The target is a four-helix bundle protein from Bacteroidota: MKKPSICFDKSIEFSLAIIKCTSRIAKEKHEYTMTKQLLRSGTSIGANISEGIYAQSKPDFIHKYSIALKEAKESSYWLKLLIDTNYLNKSEPENLTRLNNDLINLLSTSIRTAKENLKKSNSSTK

The starting design is a 64-residue minibinder: MRRIREFFGSREEFAFFLAALREQYPGKPEEALREFGFTPEEIRSIDEEERRLGERAFRRLERR

Backbone model:
Amino acid sequence: MKKPSICFDKSIEFSLAIIKCTSRIAKEKHEYTMTKQLLRSGTSIGANISEGIYAQSKPDFIHKYSIALKEAKESSYWLKLLIDTNYLNKSEPENLTRLNNDLINLLSTSIRTAKENLKKSNSSTK
Amino acid sequence: MRRIREFFGSREEFAFFLAALREQYPGKPEEALREFGFTPEEIRSIDEEERRLGERAFRRLERR
Repeated sequence: MKKPSICFDKSIEFSLAIIKCTSRIAKEKHEYTMTKQLLRSGTSIGANISEGIYAQSKPDFIHKYSIALKEAKESSYWLKLLIDTNYLNKSEPENLTRLNNDLINLLSTSIRTAKENLKKSNSSTK
Repeated sequence: MRRIREFFGSREEFAFFLAALREQYPGKPEEALREFGFTPEEIRSIDEEERRLGERAFRRLERR
């Protein structure tokens, strides 16, 4: 049995919540520009975490997690716009923002640790 | 014409999105894509391998 990845599990939860909220906004408010961008960035986080988990090298892991972090930060931007334009109601923004912030923190920490470990590995013979 | 997967940064990102979409909308992912404003031409560009790759990535913990 494979142990759960907290970062991946949160990315799944975020992806599903994003799909649900953007579908509702698109259908009810006919807003397609911000919702498509959030849809793309929000679901891409989990995709890149999954790629990083199965990475064959630490540089590949760092690369995929860095992409995931970039997507998480972009999702935060689109969430803020949807909140500030009142496309999202009060209860949805709290949960989505919490998940998004958790992902940013987890990804940042994982990347920092991996970069430190890579520097130790690269200090051997070259 | 632009394929829907080109809106995503990679084939793997798109495949994962499709799996998440099917989890949220079982049985009707193409209808959901239309509600997001993707065109019928964009939707027709989806292939079966993309669907399979995404399911494996999305559900990796469930196979164990």

The site lies mostly on the target's helices. Target Phe8, Ile12, Leu16, Ile19 and Leu39 offer a nonpolar surface, continued by the small side chains of Thr43, Gly46 and Ala47 and accompanied by polar residues such as Ser23, Lys36, Arg40 and Glu51. The binder meets this surface chiefly with its second helix. All structures and binding effects described here are predicted by computation, and none has been measured in a laboratory. Each candidate is made from, and compared with, the best design so far, called the template.

## Candidate 1

Phe16→Asn/Leu21→Phe/Phe38→Glu alters three nonpolar binder residues. Phe16 rests against target Phe8, Ile12, Gly46 and Ala47, Leu21 against target Ile19, and Phe38, in a loop, against target Lys36.

The modelled interface deteriorates sharply, and the binder can no longer be placed reliably. Replacing two aromatic rings with polar groups probably removes too much buried nonpolar surface, though the edits cannot be judged separately.

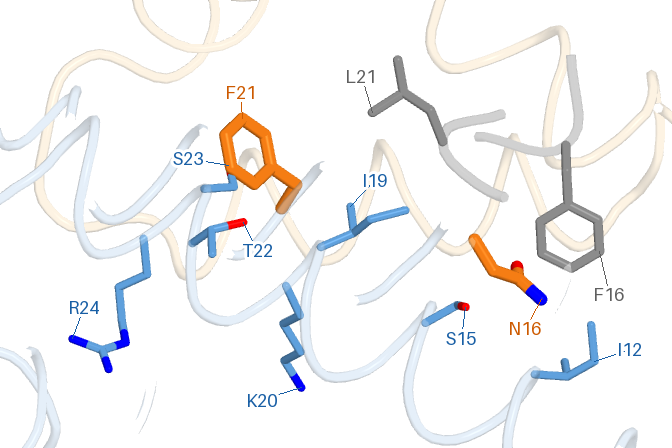
Phe16→Asn/Leu21→Phe is overlaid on the template's pose, with old side chains in gray, new ones in orange, and target residues including Ile12, Ile19 and Ser23 in blue. The close-ups each come from a single predicted structure, whose polar contacts are dashed; a bond that most other predictions lack is treated as absent in the text.

## Candidate 2

The edits are Phe8→Asp/Glu23→Phe/Phe38→Glu. The binder's own Phe8, in its first helix, lies along target Arg40, while Glu23 meets target Leu16 and Phe38 meets target Lys36.

A severe deterioration follows, leaving no dependable model of the complex. Acids might seem natural partners for arginine and lysine, but those long side chains also offer hydrocarbon stems, which the rings may cover to better effect.

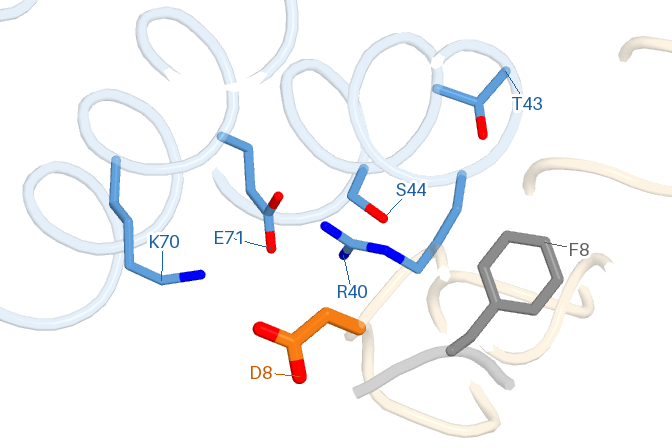
Phe8→Asp is superimposed on the template's pose near target Arg40, Thr43 and Ser44.

## Candidate 3

Glu13→Thr/Phe16→Leu shortens two residues of the binder's second helix. Glu13 touches target Ser44 and Ala47 and hydrogen-bonds to Asn48, close to the like charge of target Glu71. Phe16 spans target Phe8, Ile12, Gly46 and Ala47.

The modelled interface deteriorates greatly. Thr13 touches only target Thr43 and Leu16 only target Ile12, while several other contacts rearrange. Both the lost hydrogen bond and the reduced packing may contribute.

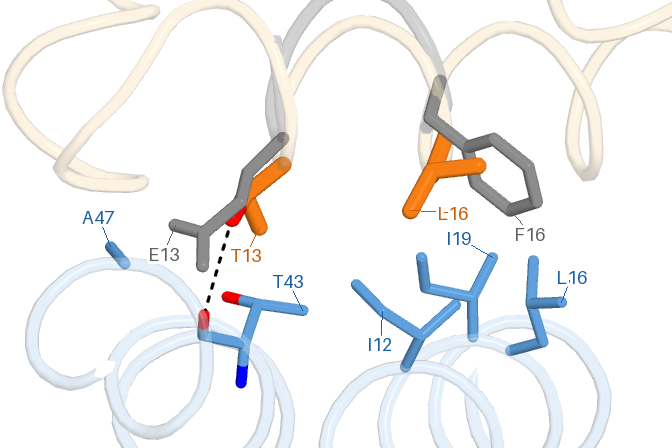
Glu13→Thr/Phe16→Leu appears with target Ile12, Thr43 and Ala47, the old binder overlaid on the new pose.

## Candidate 4

In Glu12→Lys/Phe17→Leu/Phe36→Ile, the first edit reverses a charge beside target Glu51. Binder Phe17 contacts target Leu39 and Thr43, and Phe36, in the third helix, contacts target Thr22, Ser23 and Leu39.

The result is a steep deterioration, with no trustworthy binding pose predicted. Any benefit of relieving charge repulsion is apparently outweighed, perhaps by the loss of both rings around target Leu39.

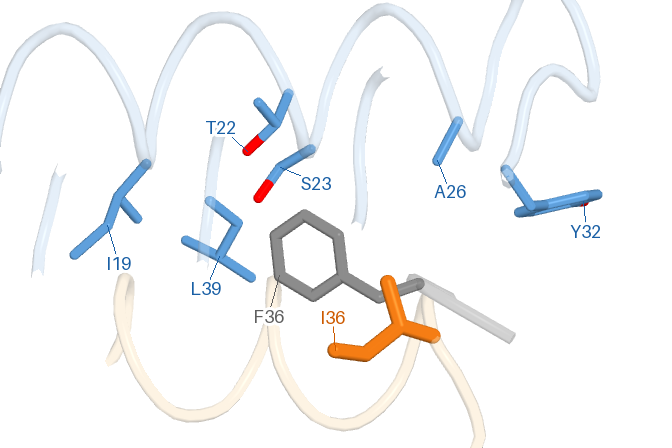
Phe36→Ile is shown with target Thr22, Ser23, Tyr32 and Leu39.

## Candidate 5

Glu35→Ile/Arg56→Glu changes two charged binder residues. Glu35, in the third helix, only grazes target Ser23, Ala26, Lys27 and Tyr32. Arg56, in the fifth, has no lasting contact with the target.

The modelled interface improves, and this candidate becomes the template. Ile35 settles against target Ser23 and Lys27, while Glu56 remains out of contact. Binder Phe16 adds target Thr43, and binder Leu61 and Arg64 take over from Phe58 at target Ile12. The new packing of isoleucine is the more direct explanation, although an effect of the charge reversal cannot be excluded.

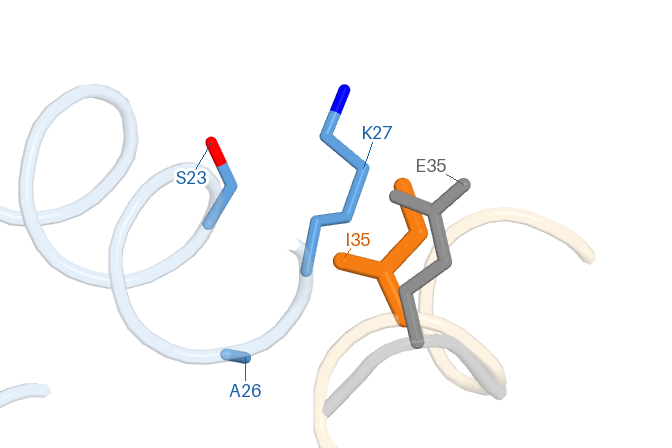
Glu35→Ile is seen beside target Ser23, Ala26 and Lys27.

## Candidate 6

Phe8→Asn/Glu23→Gln introduces two amides. In the template, binder Phe8 leans on target Arg40 and Glu23 on target Leu16.

Here the modelled interface deteriorates markedly. Gln23 keeps its contact, but Asn8 hardly reaches target Arg40, and neighbouring binder Phe7 loses target Lys36 and Gln37. The ring at binder position 8 may therefore help seat the first helix.

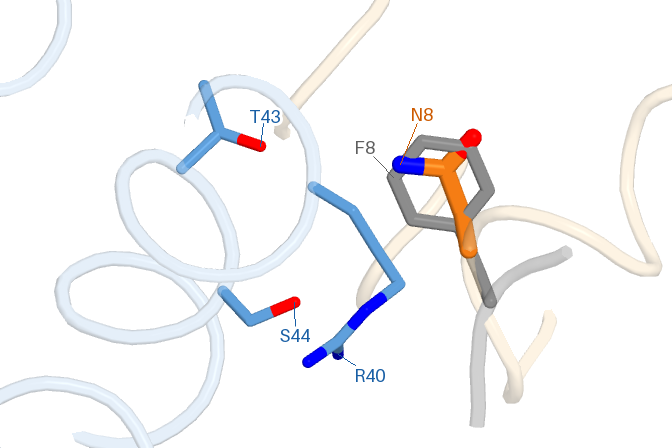
Phe8→Asn is drawn with target Arg40, Thr43 and Ser44.

## Candidate 7

Next comes Phe17→Tyr/Ala20→Ile/Phe36→Ile. Binder Phe17 touches target Leu39 and Thr43, Ala20 skims target Ser15, Leu16 and Ile19, and Phe36 covers target Thr22, Ser23 and Leu39.

The modelled interface deteriorates by a wide margin, which the contacts do not readily explain. Tyr17 keeps the same partners, Ile20 engages target Ile12, Ser15, Leu16 and Ile19, and Ile36 trades target Ser23 for Lys36. A buried hydroxyl, crowding or a poorer fit of the branched side chains could each be responsible.

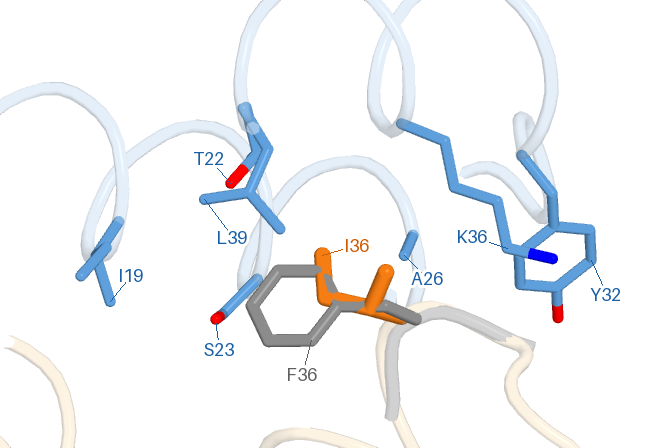
Phe36→Ile is shown among target Thr22, Ser23, Lys36 and Leu39.

## Candidate 8

Phe7→Pro/Phe8→Tyr/Phe36→Glu replaces three binder phenylalanines. Phe7 lies across target Lys36, Gln37 and Arg40, Phe8 shares that arginine, and Phe36 meets target Thr22, Ser23 and Leu39.

The deterioration is large, and the prediction yields no convincing complex. Proline may disturb the first helix, and a carboxylate beside target Leu39 would be costly to remove from water.

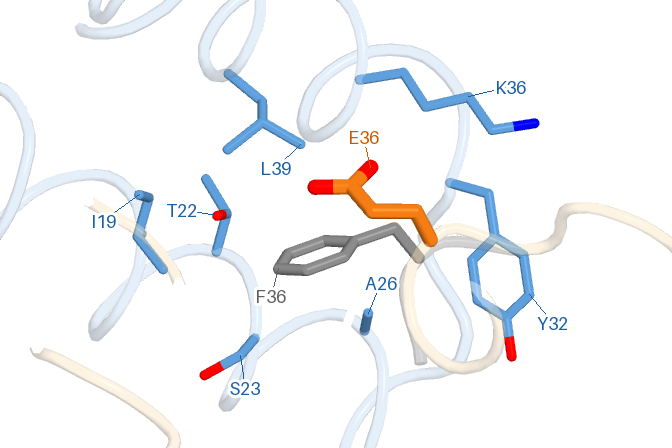
Phe36→Glu is overlaid on the template's pose near target Thr22, Ser23 and Leu39.

## Candidate 9

With Glu23→Tyr/Ile35→Val/Arg64→Ile, the binder changes at its contacts with target Leu16, with Ser23 and Lys27, and with Ile12, respectively.

The modelled interface deteriorates. Tyr23 stays on target Leu16, Ile64 moves to target Phe8, and Val35 retains target Ser23 but loses Lys27. Valine, one carbon smaller than isoleucine, may lack the necessary reach, though the other edits could share the cost.

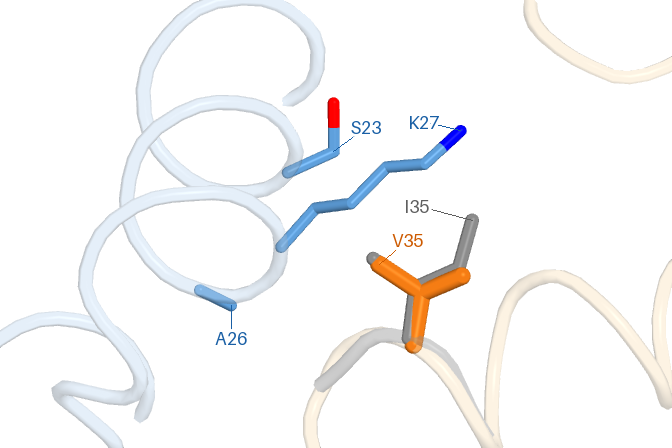
Ile35→Val is seen with target Ser23, Ala26 and Lys27.

## Candidate 10

Phe16→Leu/Arg63→Lys pairs a central edit with a peripheral one. Binder Phe16 contacts target Phe8, Ile12, Thr43, Gly46 and Ala47, whereas Arg63 merely brushes target Lys2.

The modelled interface deteriorates strongly. Leu16 loses target Phe8 and Thr43, Lys63 has no stable partner, and a new hydrogen bond from binder Glu13 to target Ser44 does not compensate. Since the lysine edit is mild, leucine is the likely cause: it is hydrophobic, but lacks the breadth of a ring.

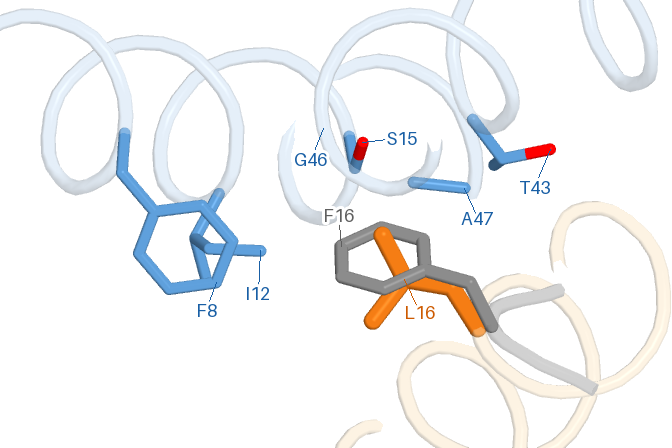
Phe16→Leu is shown against target Phe8, Ile12, Thr43, Gly46 and Ala47.

## Candidate 11

This candidate carries Glu13→Val/Phe38→Trp/Arg64→Phe. Binder Glu13 sits on target Ser44 and Ala47 and hydrogen-bonds to Asn48, Phe38 touches target Lys36, and Arg64 touches target Ile12.

The modelled interface is essentially unchanged in quality, so the template stays. Val13 preserves the packing, shedding both the hydrogen bond and the repulsion from target Glu71. Trp38 adds target Leu39, Phe64 shifts to target Pro4, Ile6 and Asp9, and binder Arg63 forms a salt bridge with that aspartate. Gains and losses plausibly cancel.

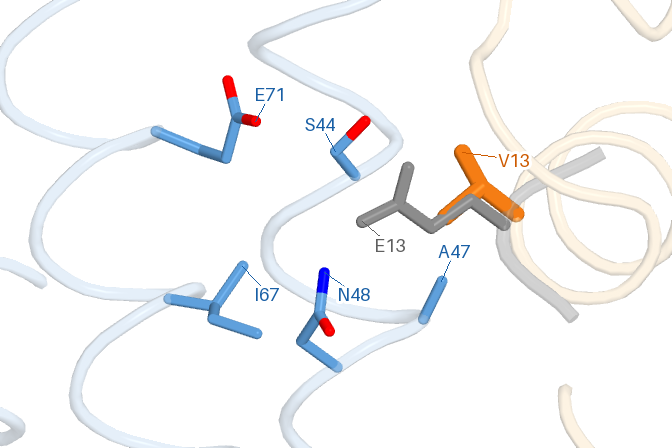
Glu13→Val appears beside target Ser44, Ala47, Asn48 and Glu71.

## Candidate 12

Phe16→Asp/Phe38→Gln puts polar groups in place of two binder rings, one spanning the patch around target Ile12 and Gly46, the other resting on target Lys36.

The modelled interface deteriorates drastically, and the binder's placement becomes uncertain. Aspartate would cover little of that largely nonpolar patch and find no countercharge there, which probably accounts for part of the loss.

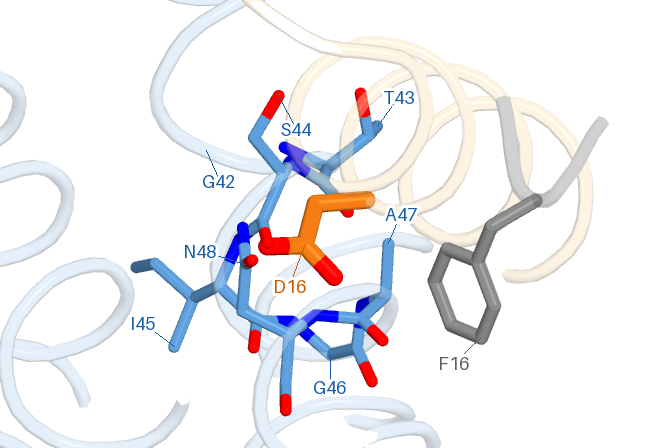
Phe16→Asp is superimposed on the template's pose near target Thr43, Gly46 and Ala47.

## Candidate 13

Phe38→Trp/Arg64→Trp installs bulky indoles at two binder loop positions, which in the template touch target Lys36 and Ile12, respectively.

The outcome is a deterioration of the modelled interface. Neither tryptophan holds a consistent contact with the target. Because Trp38 does pack in candidate 11, its fit seems to depend on the accompanying edits.

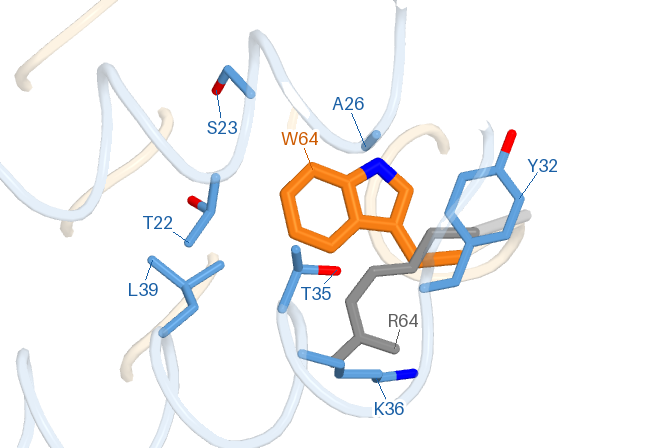
Arg64→Trp is shown with the old binder overlaid on the new pose and target Tyr32, Lys36 and Leu39 in view.

## Candidate 14

The edits are Phe7→Asp/Gln24→Thr/Ser45→Asp. Binder Phe7 covers target Lys36, Gln37 and Arg40, Gln24 touches target Ile19, and Ser45, in the fourth helix, has no regular target partner.

The modelled interface holds about level, and the edits are not carried forward. Asp7 scarcely meets target Arg40 and Asp45 remains free, but Thr24 contacts target Ile19 and Lys20, and binder Leu21 closes on that isoleucine too. These gains may offset the missing ring and some lost packing at target Ile12 and Thr43.

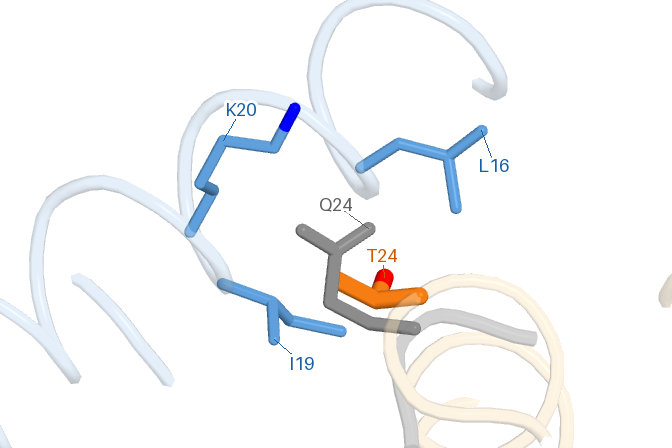
Gln24→Thr is drawn with target Leu16, Ile19 and Lys20.

## Candidate 15

Phe7→Tyr/Leu61→Gln adds polarity at two binder positions. Phe7 lies on target Lys36, Gln37 and Arg40, and Leu61, in the fifth helix, on target Ile12.

The modelled interface deteriorates considerably. Tyr7 loses target Gln37, while Gln61 moves to target Phe8 and Ile53. As position 7 tolerates a harsher edit in candidate 14, the amide of Gln61 among nonpolar neighbours is the likelier burden.

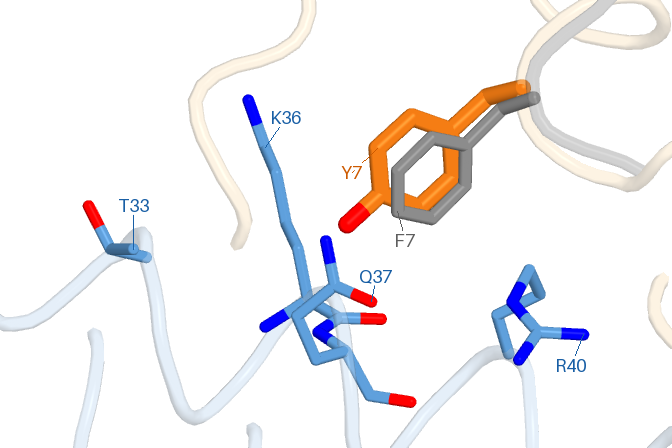
Phe7→Tyr is seen beside target Lys36, Gln37 and Arg40.

## Candidate 16

Phe16→Tyr/Leu21→Ile adds a hydroxyl to the binder ring over target Phe8, Ile12, Thr43, Gly46 and Ala47, and reshapes a leucine in faint contact with target Ile19.

A large deterioration of the modelled interface comes with a different pose. Tyr16 now lies on target Ile19 and Ser23, and Ile21 remains marginal. The original seat of the ring may have neither room nor a suitable partner for a hydroxyl.

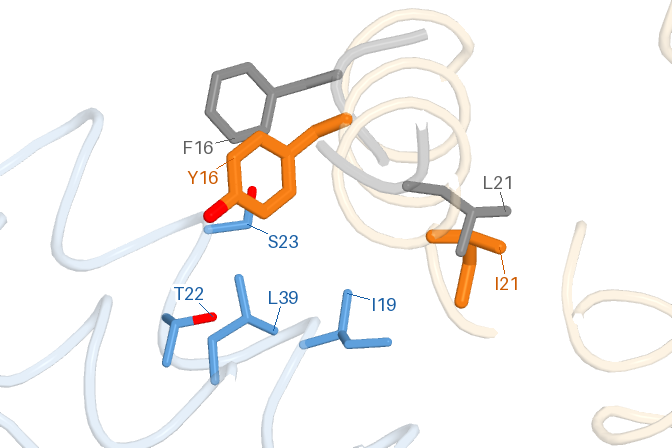
Phe16→Tyr/Leu21→Ile appears near target Ile19, Thr22, Ser23 and Leu39, the old binder overlaid on the new pose.

## Candidate 17

In Phe16→Ala/Ala20→Lys/Tyr25→Leu, the first edit trims the binder ring over target Ile12 and Gly46 to a methyl group. Binder Ala20 lightly touches target Ser15, Leu16 and Ile19, and Tyr25 both packs against and hydrogen-bonds to target Ser23.

The modelled interface deteriorates severely, with no reliable pose. An emptied contact patch, a charge facing nonpolar residues and a missing hydrogen bond are all plausible causes.

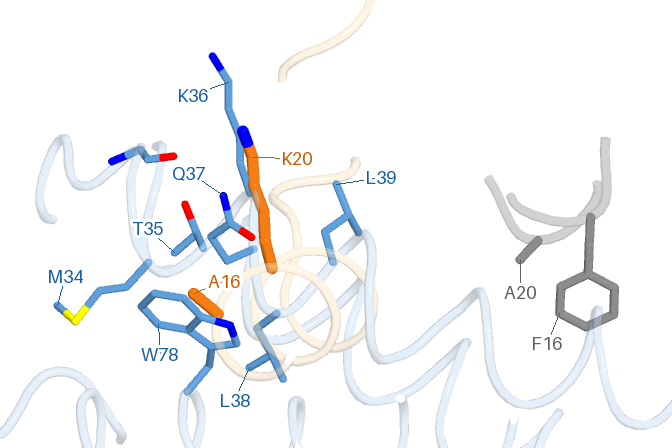
Phe16→Ala/Ala20→Lys is overlaid on the template's pose, with target Tyr32, Lys36 and Leu39 among the residues drawn.

## Candidate 18

Glu23→Lys/Gln24→Val/Arg60→Glu reverses two charges and removes an amide. Binder Glu23 touches target Leu16, Gln24 touches target Ile19, and Arg60 has no persistent contact in the template.

The modelled interface improves, making this the new template. Val24 nestles against target Leu16, Ile19 and Lys20, Lys23 keeps target Leu16, and Glu60 just grazes target Ser50 and Tyr54. Binder Phe8, Leu21 and Arg64 gain contacts with target Leu39, Ile19 and Phe8, respectively. Fuller nonpolar packing by valine is a reasonable explanation, but the charge changes may also help.

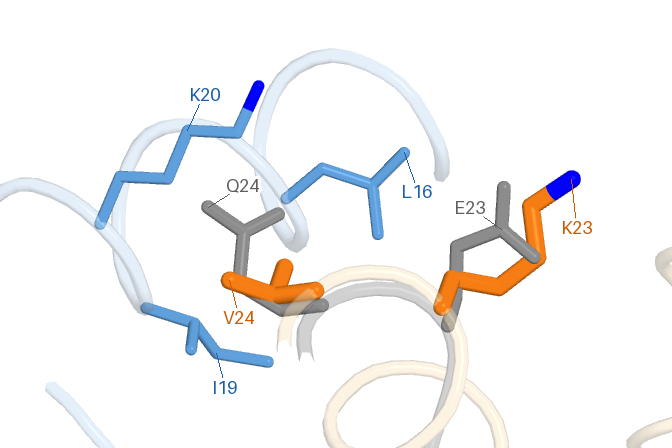
Glu23→Lys/Gln24→Val is shown with target Leu16, Ile19 and Lys20.

## What the target wants

Candidate 18 is the best design overall. It carries Glu23→Lys/Gln24→Val/Ile at position 35 in place of Glu, together with Arg56→Glu/Arg60→Glu, and its confidently modelled interface is greatly improved over the start.

Its sequence is: MRRIREFFGSREEFAFFLAALRKVYPGKPEEALRIFGFTPEEIRSIDEEERRLGEEAFRELERR

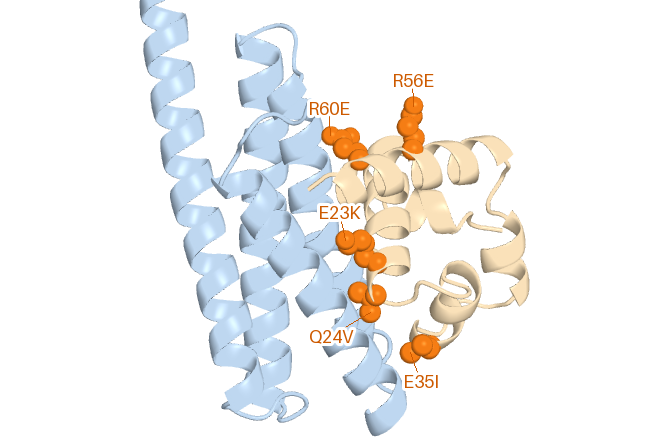
The final complex has the target in pale blue and the binder in pale orange, with side chains that differ from the start as orange spheres.

The predictions favor a binder built around flat, nonpolar rings. The strongest case is binder Phe16, which spans target Phe8, Ile12, Thr43, Gly46 and Ala47. Every candidate that replaces it fares far worse, even with leucine or tyrosine. Binder Phe8, Phe17 and Phe36, gathered around target Leu39, also appear worth keeping, as does Leu61 against target Ile12. These preferences are inferences, since no edit is tested alone.

Around this core, the predictions favor branched aliphatic side chains: valine at binder position 24, against target Leu16, Ile19 and Lys20, and isoleucine at 35, long enough to reach target Lys27. Binder positions 7 and 13 seem more permissive, at least when contacts are gained elsewhere. The models discourage polar or charged groups in the core, trading several rings for acids merely because lysine or arginine is nearby, and adding bulk on the assumption that a larger side chain will fit better.